Target, a fatty acid-binding protein from Plakobranchidae: MDSSFIGSWKLDPSKNVGMEAFGKAMGLPPDQVENYNKLSYVVTMTQDGEKFTVSVDFAGAMPNRSYTMKLGETIDYNSAAGVTAKLTVTMDNGKVLETYENEEKKTKWTVQRSVAGNEMTAVTKLGDATLTQVLIKV
Starting binder, an 84-residue minibinder: MKRKIMIIRLKIDEDEILKIRIIQDENGEADIYRIFYKKDENGEWKIKKKKYIFAKSENAIYYFLFLFLIHYIGTEVEREEYEE

Structure prediction before any mutation:
Amino acid sequence: MDSSFIGSWKLDPSKNVGMEAFGKAMGLPPDQVENYNKLSYVVTMTQDGEKFTVSVDFAGAMPNRSYTMKLGETIDYNSAAGVTAKLTVTMDNGKVLETYENEEKKTKWTVQRSVAGNEMTAVTKLGDATLTQVLIKV
Amino acid sequence: MKRKIMIIRLKIDEDEILKIRIIQDENGEADIYRIFYKKDENGEWKIKKKKYIFAKSENAIYYFLFLFLIHYIGTEVEREEYEE
């Protein structure tokens, strides 16, 4: 994993783009977009040799989650909401690509992450819907 | 004591439904049930399994919905909300 991704990153929900259309695609209650645009969390990325660890801190709202893997490895990812999915993480041209697959429903979505200075941009793609989030290095 | 009930039904397959039942109290805390139904050979719906999560705030409910439903894109969804 590129060293520019190492550190702790706090989601700035004021910079979210596309939550209304993204929420509709997920089947979220459409009249609650403002509530989903207030969600924040801290992502911490560390690396030890070929293995990297991603930790997500929800500030007590949900159980914190952590996973350790190698690039190109597929693991069983167990989300804070109790859903198990296959997760593969790769690097391409300095960008991180996370690929999630729910084998029960055969659904896939991806998160592409890029870093510029103290900002990480996370673009989540779910079918034709896209959510852009910005995390600030803390 | 009034409670807000949200029910979300996901049609997983012709013979499989996932029901999410969220029971929120006046303090914003909620019981969240995930109930998996499967239709048997006689056409009757039976509970396959049931999961439970406690949400200690309204934000935890929104975190759960976001983190859970992203796995079910393209699934037919029915929603129901009421107070009791």

The site on the target is largely greasy. Helix residues M19, F22, M26 and Y36 lie close to loop residues L28, P29, L39, F58, A61 and M62, and strand residues V83, W109, L126 and L131 extend the surface. Polar and charged groups sit around it, notably N102, E104 and K105, with exposed backbone at S40 and G82. In the starting design, one binder helix, roughly residues 60 to 72, makes most of the contacts, and strand residues such as R34 and R79 add hydrogen bonds at the edges. All of these structures, and every verdict on binding below, are computed predictions; nothing here has been measured.

Trial 1 makes F68→M/I70→W, both in the main helix. F68 packs against the target's A81 and V83, while I70 sits among F22, M26, W109 and L126. Together the mutations are predicted to weaken binding, and the starting design remains the working design. M68 keeps V83 but loses A81; W70 gains T124 and L131 but gives up L126. Tryptophan's bulk may suit this pocket poorly, though F68→M could share the blame.

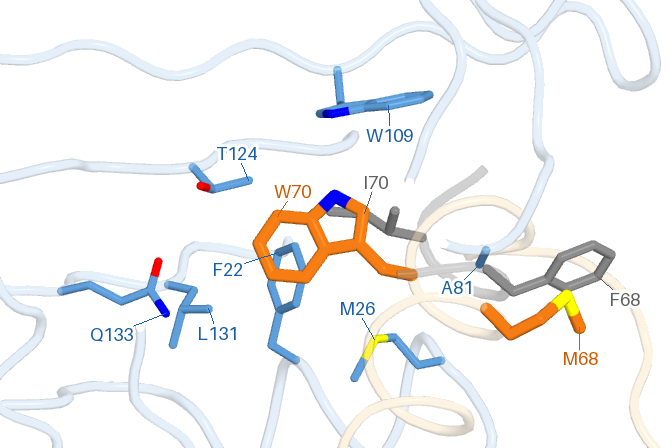
Close-up of F68→M/I70→W, with the old side chains in gray, the new ones in orange and target residues including F22, M26, W109 and L131 in blue. Dashes in these pictures mark polar contacts in a single prediction; the text counts only contacts that most of the models share.

Trial 2 turns to R34→M/L65→Y. R34, on a strand, hydrogen-bonds through its side chain to the backbone of G82, and L65, on the helix, lies only loosely near L28 and Y36. Predicted affinity is lower, so neither mutation is kept. Y65 now packs on Y36, but M34 has little more than a glancing contact with A81. Methionine cannot replace arginine's hydrogen bond, which may outweigh the added aromatic contact.

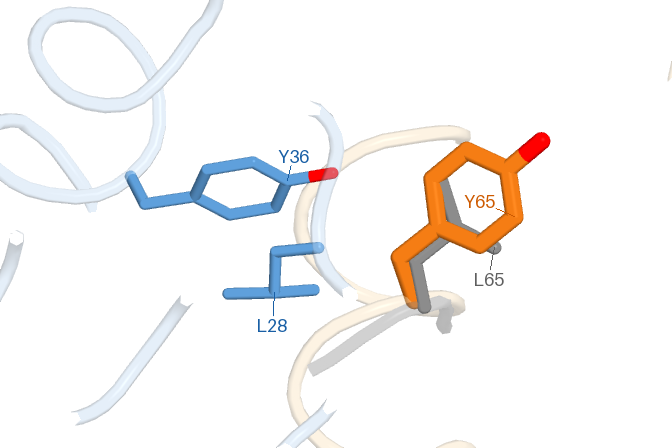
Close-up of L65→Y beside the target's L28 and Y36.

Trial 3 combines A60→H, at the start of the helix, with I73→A, in the loop after it. A60 packs on A61, and I73 touches A25, T107 and L126. The pair is predicted to be beneficial and becomes the working design. H60 packs on both A61 and M62, and its side chain hydrogen-bonds to the A61 backbone, something alanine cannot do. A73 keeps only L126. The histidine's added polar contact is a plausible source of the gain, but the two effects cannot be separated.

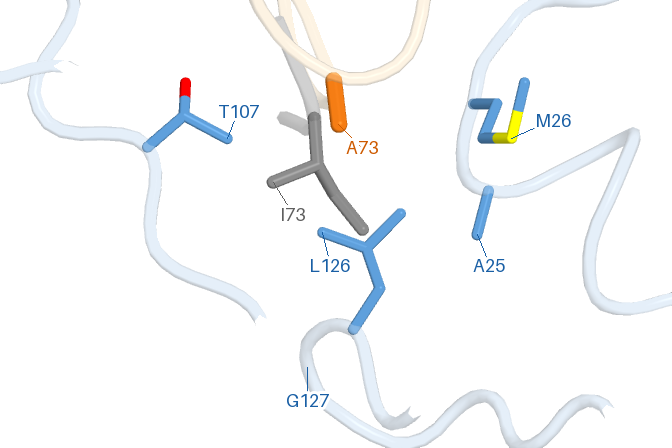
Close-up of I73→A near the target's A25, T107 and L126.

Trial 4 tests A55→I/L69→Y. A55, on a strand, has no lasting target contact; L69, on the helix, packs on L28. Predicted binding is reduced, and the working design stands. Y69 reaches M26, G27, L28 and P29, so its own contacts do not account for the loss. Elsewhere, Y63 loses its hydrogen bond to the S40 backbone and its packing on A61, which may matter more.

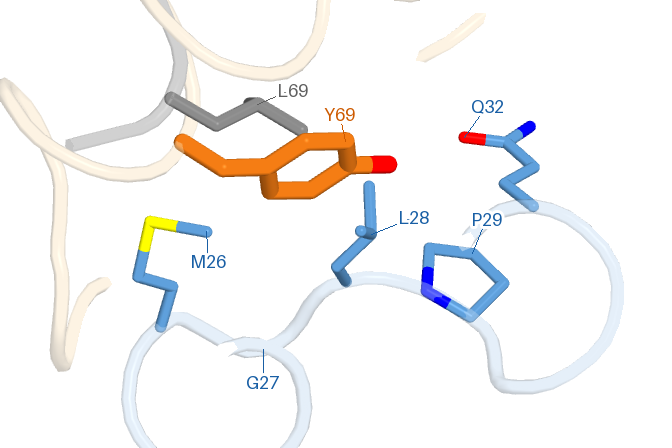
Close-up of L69→Y with the target's M26, G27, L28 and P29.

Trial 5 introduces F36→K/T75→S. F36 sits on a strand and T75 in a loop, and neither has a stable contact with the target in the working design. The change is predicted to strengthen binding, and both mutations are carried forward. K36 forms a salt bridge with E104, while S75 only comes near K105. The new pairing of opposite charges is the likelier contributor, though the serine was not tested alone.

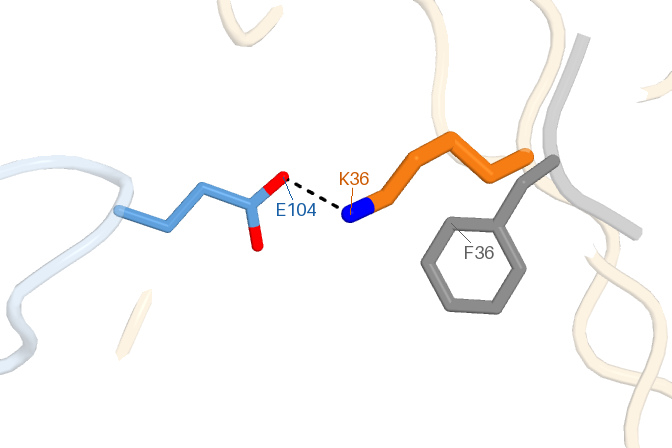
Close-up of F36→K and the target's E104.

Trial 6 makes I12→L/F64→M. I12, on the first strand, packs on E104 and makes a backbone hydrogen bond to K105; F64, on the helix, packs on A81. The double mutant is predicted to be deleterious and is dropped. L12 keeps the backbone bond but not the E104 contact, and M64 still packs on A81. These small local changes do not clearly explain the result.

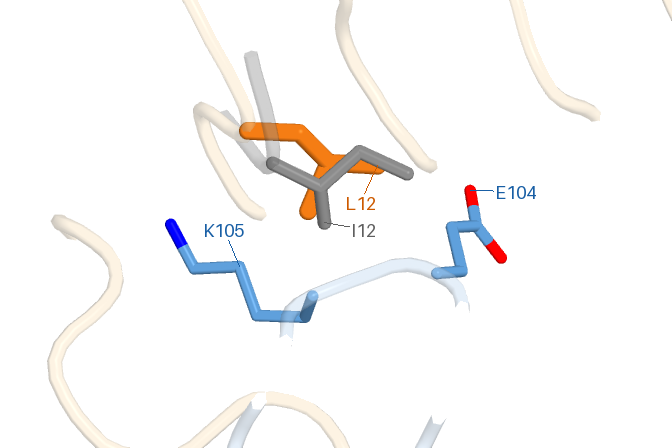
Close-up of I12→L near the target's E104 and K105.

Trial 7 brings H60→N/L65→E. H60 packs on A61 and M62 and hydrogen-bonds to the A61 backbone, while L65 now packs on P29. The combination is predicted to destabilize the complex severely, so the working design is unchanged. N60 loses the hydrogen bond and most of the packing. E65 gains a hydrogen bond to Y36 but gives up its greasy contact with P29. Placing a charge there may be costly, though the loss at position 60 could contribute just as much.

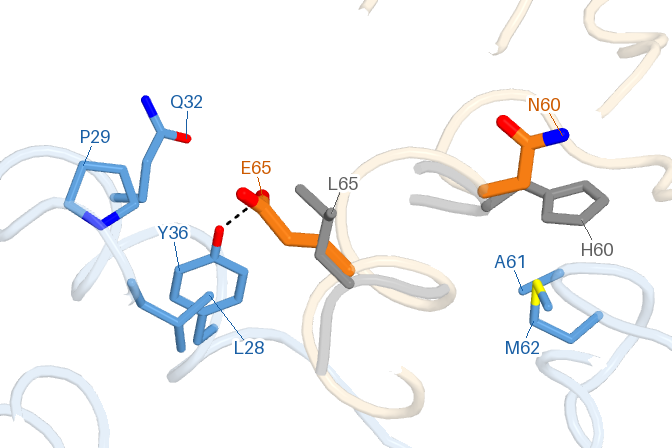
Close-up of H60→N/L65→E, with target residues including P29, Y36, A61 and M62.

Trial 8 pairs L67→F with H71→M, both on the helix. L67 packs on F58 and M62. H71 touches V83, A85, N102 and W109, with a side-chain hydrogen bond to N102 and a backbone one to T107. Predicted affinity falls, and the mutations are not kept. F67 holds the same two neighbors. M71 stays against V83, A85 and W109, but its side chain cannot replace histidine's polar link to N102, a likely part of the cost.

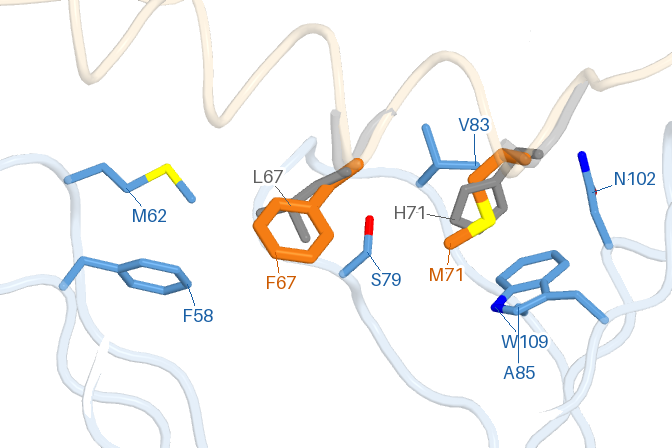
Close-up of L67→F/H71→M, with target residues including F58, M62, N102 and W109.

Trial 9 makes I70→Q/R79→I. I70 again packs on F22, M26, W109 and L126; R79, on the last strand, packs on P29 and hydrogen-bonds to the backbone of G27 and L28. Binding is predicted to be weaker, and the working design carries on. Q70 hydrogen-bonds to W109 but loses its packing there and on L126, while I79 keeps only P29. A polar side chain in a greasy pocket and the loss of arginine's bonds are both plausible causes.

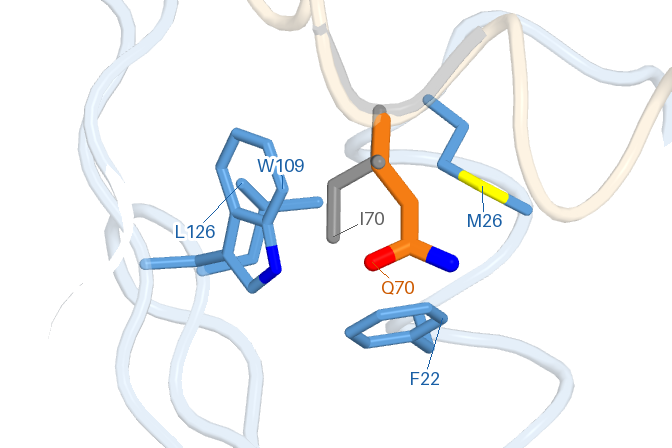
Close-up of I70→Q among the target's F22, M26, W109 and L126.

Trial 10 introduces R34→H/G74→E. R34 hydrogen-bonds to the backbone of A81 and G82, and G74, in the loop after the helix, lies near A25 and K105. The pair is predicted to be deleterious, so R34 and G74 stay. H34 loses both bonds and only approaches A81; E74 sits near K105 and T107 without firm contact. The missing bonds may contribute, but the glutamate's effect is not isolated.

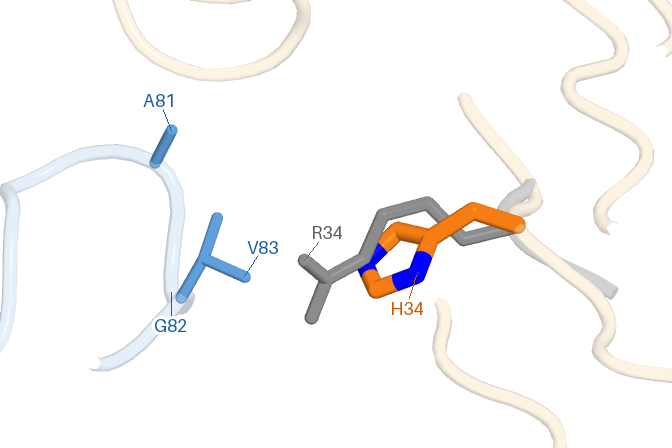
Close-up of R34→H near the target's A81, G82 and V83.

Trial 11 returns to the helix with I70→F/Y72→R. I70 fills the pocket formed by F22, M26, W109 and L126, while Y72 packs on K105 and hydrogen-bonds to E104. Predicted binding drops sharply, and the working design is retained. F70 keeps all four neighbors and adds T124. R72 forms a salt bridge with E104 but loses the packing on K105. That lost aromatic contact may be important, although F70's greater bulk could also hurt.

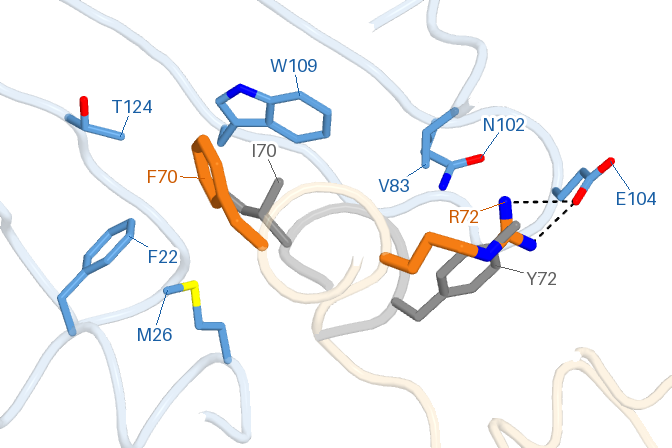
Close-up of I70→F/Y72→R, with target residues including F22, W109, T124 and E104.

Trial 12 makes R34→N/Y63→H. R34 has the same two backbone partners, and Y63 packs on L39, S40, F58, A61 and M62 while hydrogen-bonding to the S40 backbone. Predicted binding is essentially unchanged, and the existing design is kept. N34 has no stable contact, and H63 retains only L39, F58 and M62. K51 gains a hydrogen bond to the G82 backbone, which may compensate in part. R34's backbone bonds therefore do not look indispensable.

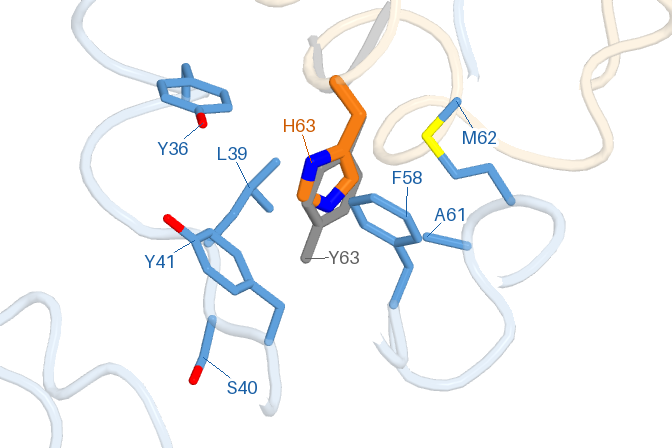
Close-up of Y63→H, with target residues including L39, S40, F58 and M62.

Trial 13 combines K56→Q, in a loop, with F66→E, in the helix. K56 only skims G60, whereas F66 packs on M19, M26, Y36, L39 and L131. The result is predicted to be worse, and neither mutation is adopted. Q56 remains peripheral, while E66 has only loose contacts in the same region. A charged side chain is probably a poor substitute for phenylalanine among these largely greasy residues.

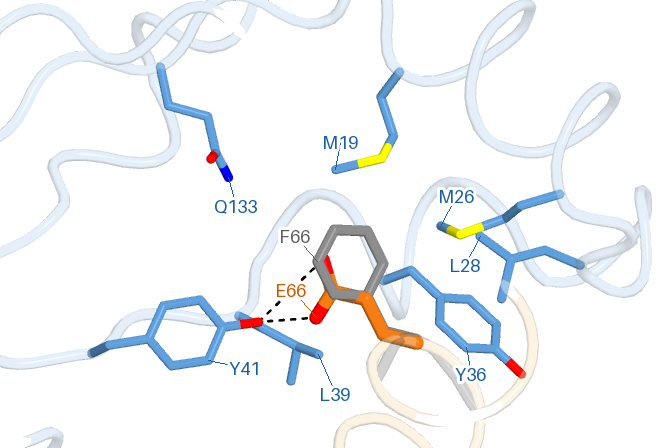
Close-up of F66→E, with target residues including M19, M26, Y36 and L39.

Trial 14 tests K36→L/L69→I. K36 has its salt bridge with E104, and L69 packs on L28. The change is predicted to be neutral, and the working design stays in place. L36 makes no lasting contact, while I69 keeps L28 and adds M26. The extra greasy contact may offset the lost salt bridge, but the pair cannot show how much either is worth.

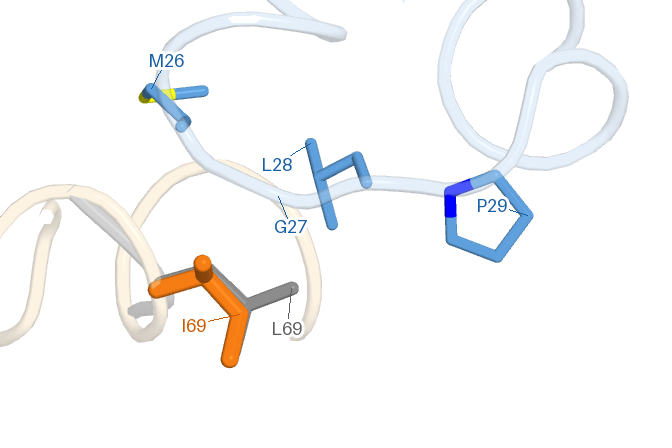
Close-up of L69→I with the target's M26, G27, L28 and P29.

Trial 15 makes M6→L/Y72→D. M6, on the first strand, lies near P29 and Q32 without firm packing; Y72 packs on K105 and hydrogen-bonds to E104. Predicted affinity is far lower, and both mutations are discarded. The model no longer places the binder reliably, so new contacts cannot be read. Aspartate would lose tyrosine's aromatic surface and bring negative charge toward E104, a possible reason for the drop.

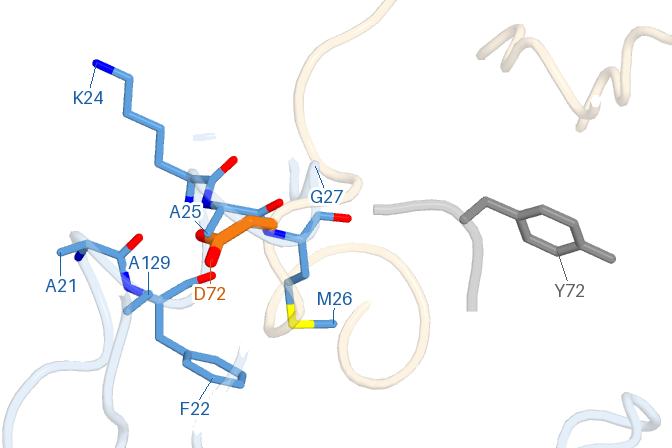
Close-up of Y72→D, with the variant laid onto the earlier design's pose and target residues including F22, K24 and M26.

Trial 16 joins L69→Y and I70→L, neighbors on the helix. L69 packs on L28, and I70 on F22, M26, W109 and L126. The pair is predicted to stabilize the complex further and becomes the working design. Y69 spans M26, G27 and L28, while L70 keeps all four of I70's partners. R34 also switches from its backbone bonds to a salt bridge with E104. Tyrosine's larger surface may help, but its earlier failure beside A55→I means it cannot claim the gain alone.

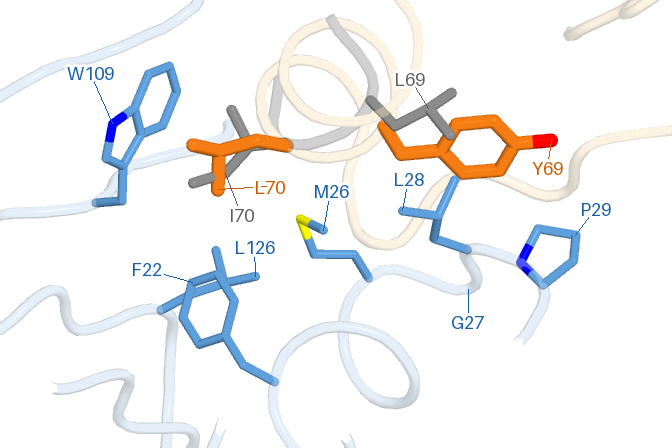
Close-up of L69→Y/I70→L, with target residues including M26, L28, W109 and L126.

The design from trial 16 is the overall best, with predicted binding far stronger than the start's. It carries F36→K, A60→H, L69→Y, I70→L, I73→A and T75→S.
Final binder: MKRKIMIIRLKIDEDEILKIRIIQDENGEADIYRIKYKKDENGEWKIKKKKYIFAKSENHIYYFLFLFYLHYAGSEVEREEYEE

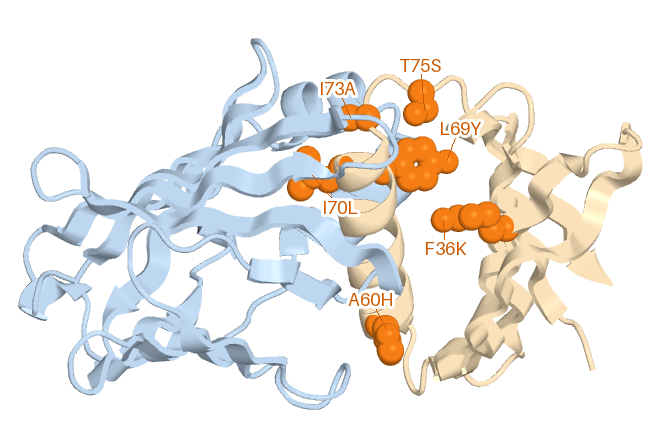
The whole final complex, with the target in pale blue, the binder in pale orange and the side chains that differ from the start shown as orange spheres.

For this target, the predictions favor a binder helix that presents a greasy face with polar groups at chosen points. Position 70 is the most thoroughly tested. It favors a medium-sized aliphatic side chain against F22, M26, W109 and L126; tryptophan, glutamine and phenylalanine all appear in weaker pairs. Position 66 seems to want a large greasy residue, and glutamate is best avoided there. At position 69, tyrosine can cover M26 to L28, but its benefit depends on the accompanying changes.

Around the greasy center, the predictions favor keeping Y72, which both packs on K105 and hydrogen-bonds to E104; arginine and aspartate each come with a large loss. H71 is worth keeping for its mix of packing and polar contacts, and H60 for its reach to A61 and M62. Lysine at 36 and arginine at 34 can both pair with E104 in the final model, yet neutral trials at each position suggest some tolerance. Y63 makes many contacts, but histidine there was also tolerated alongside R34→N. Nearly all these lessons come from paired mutations, so they are best treated as leads for single-mutation tests.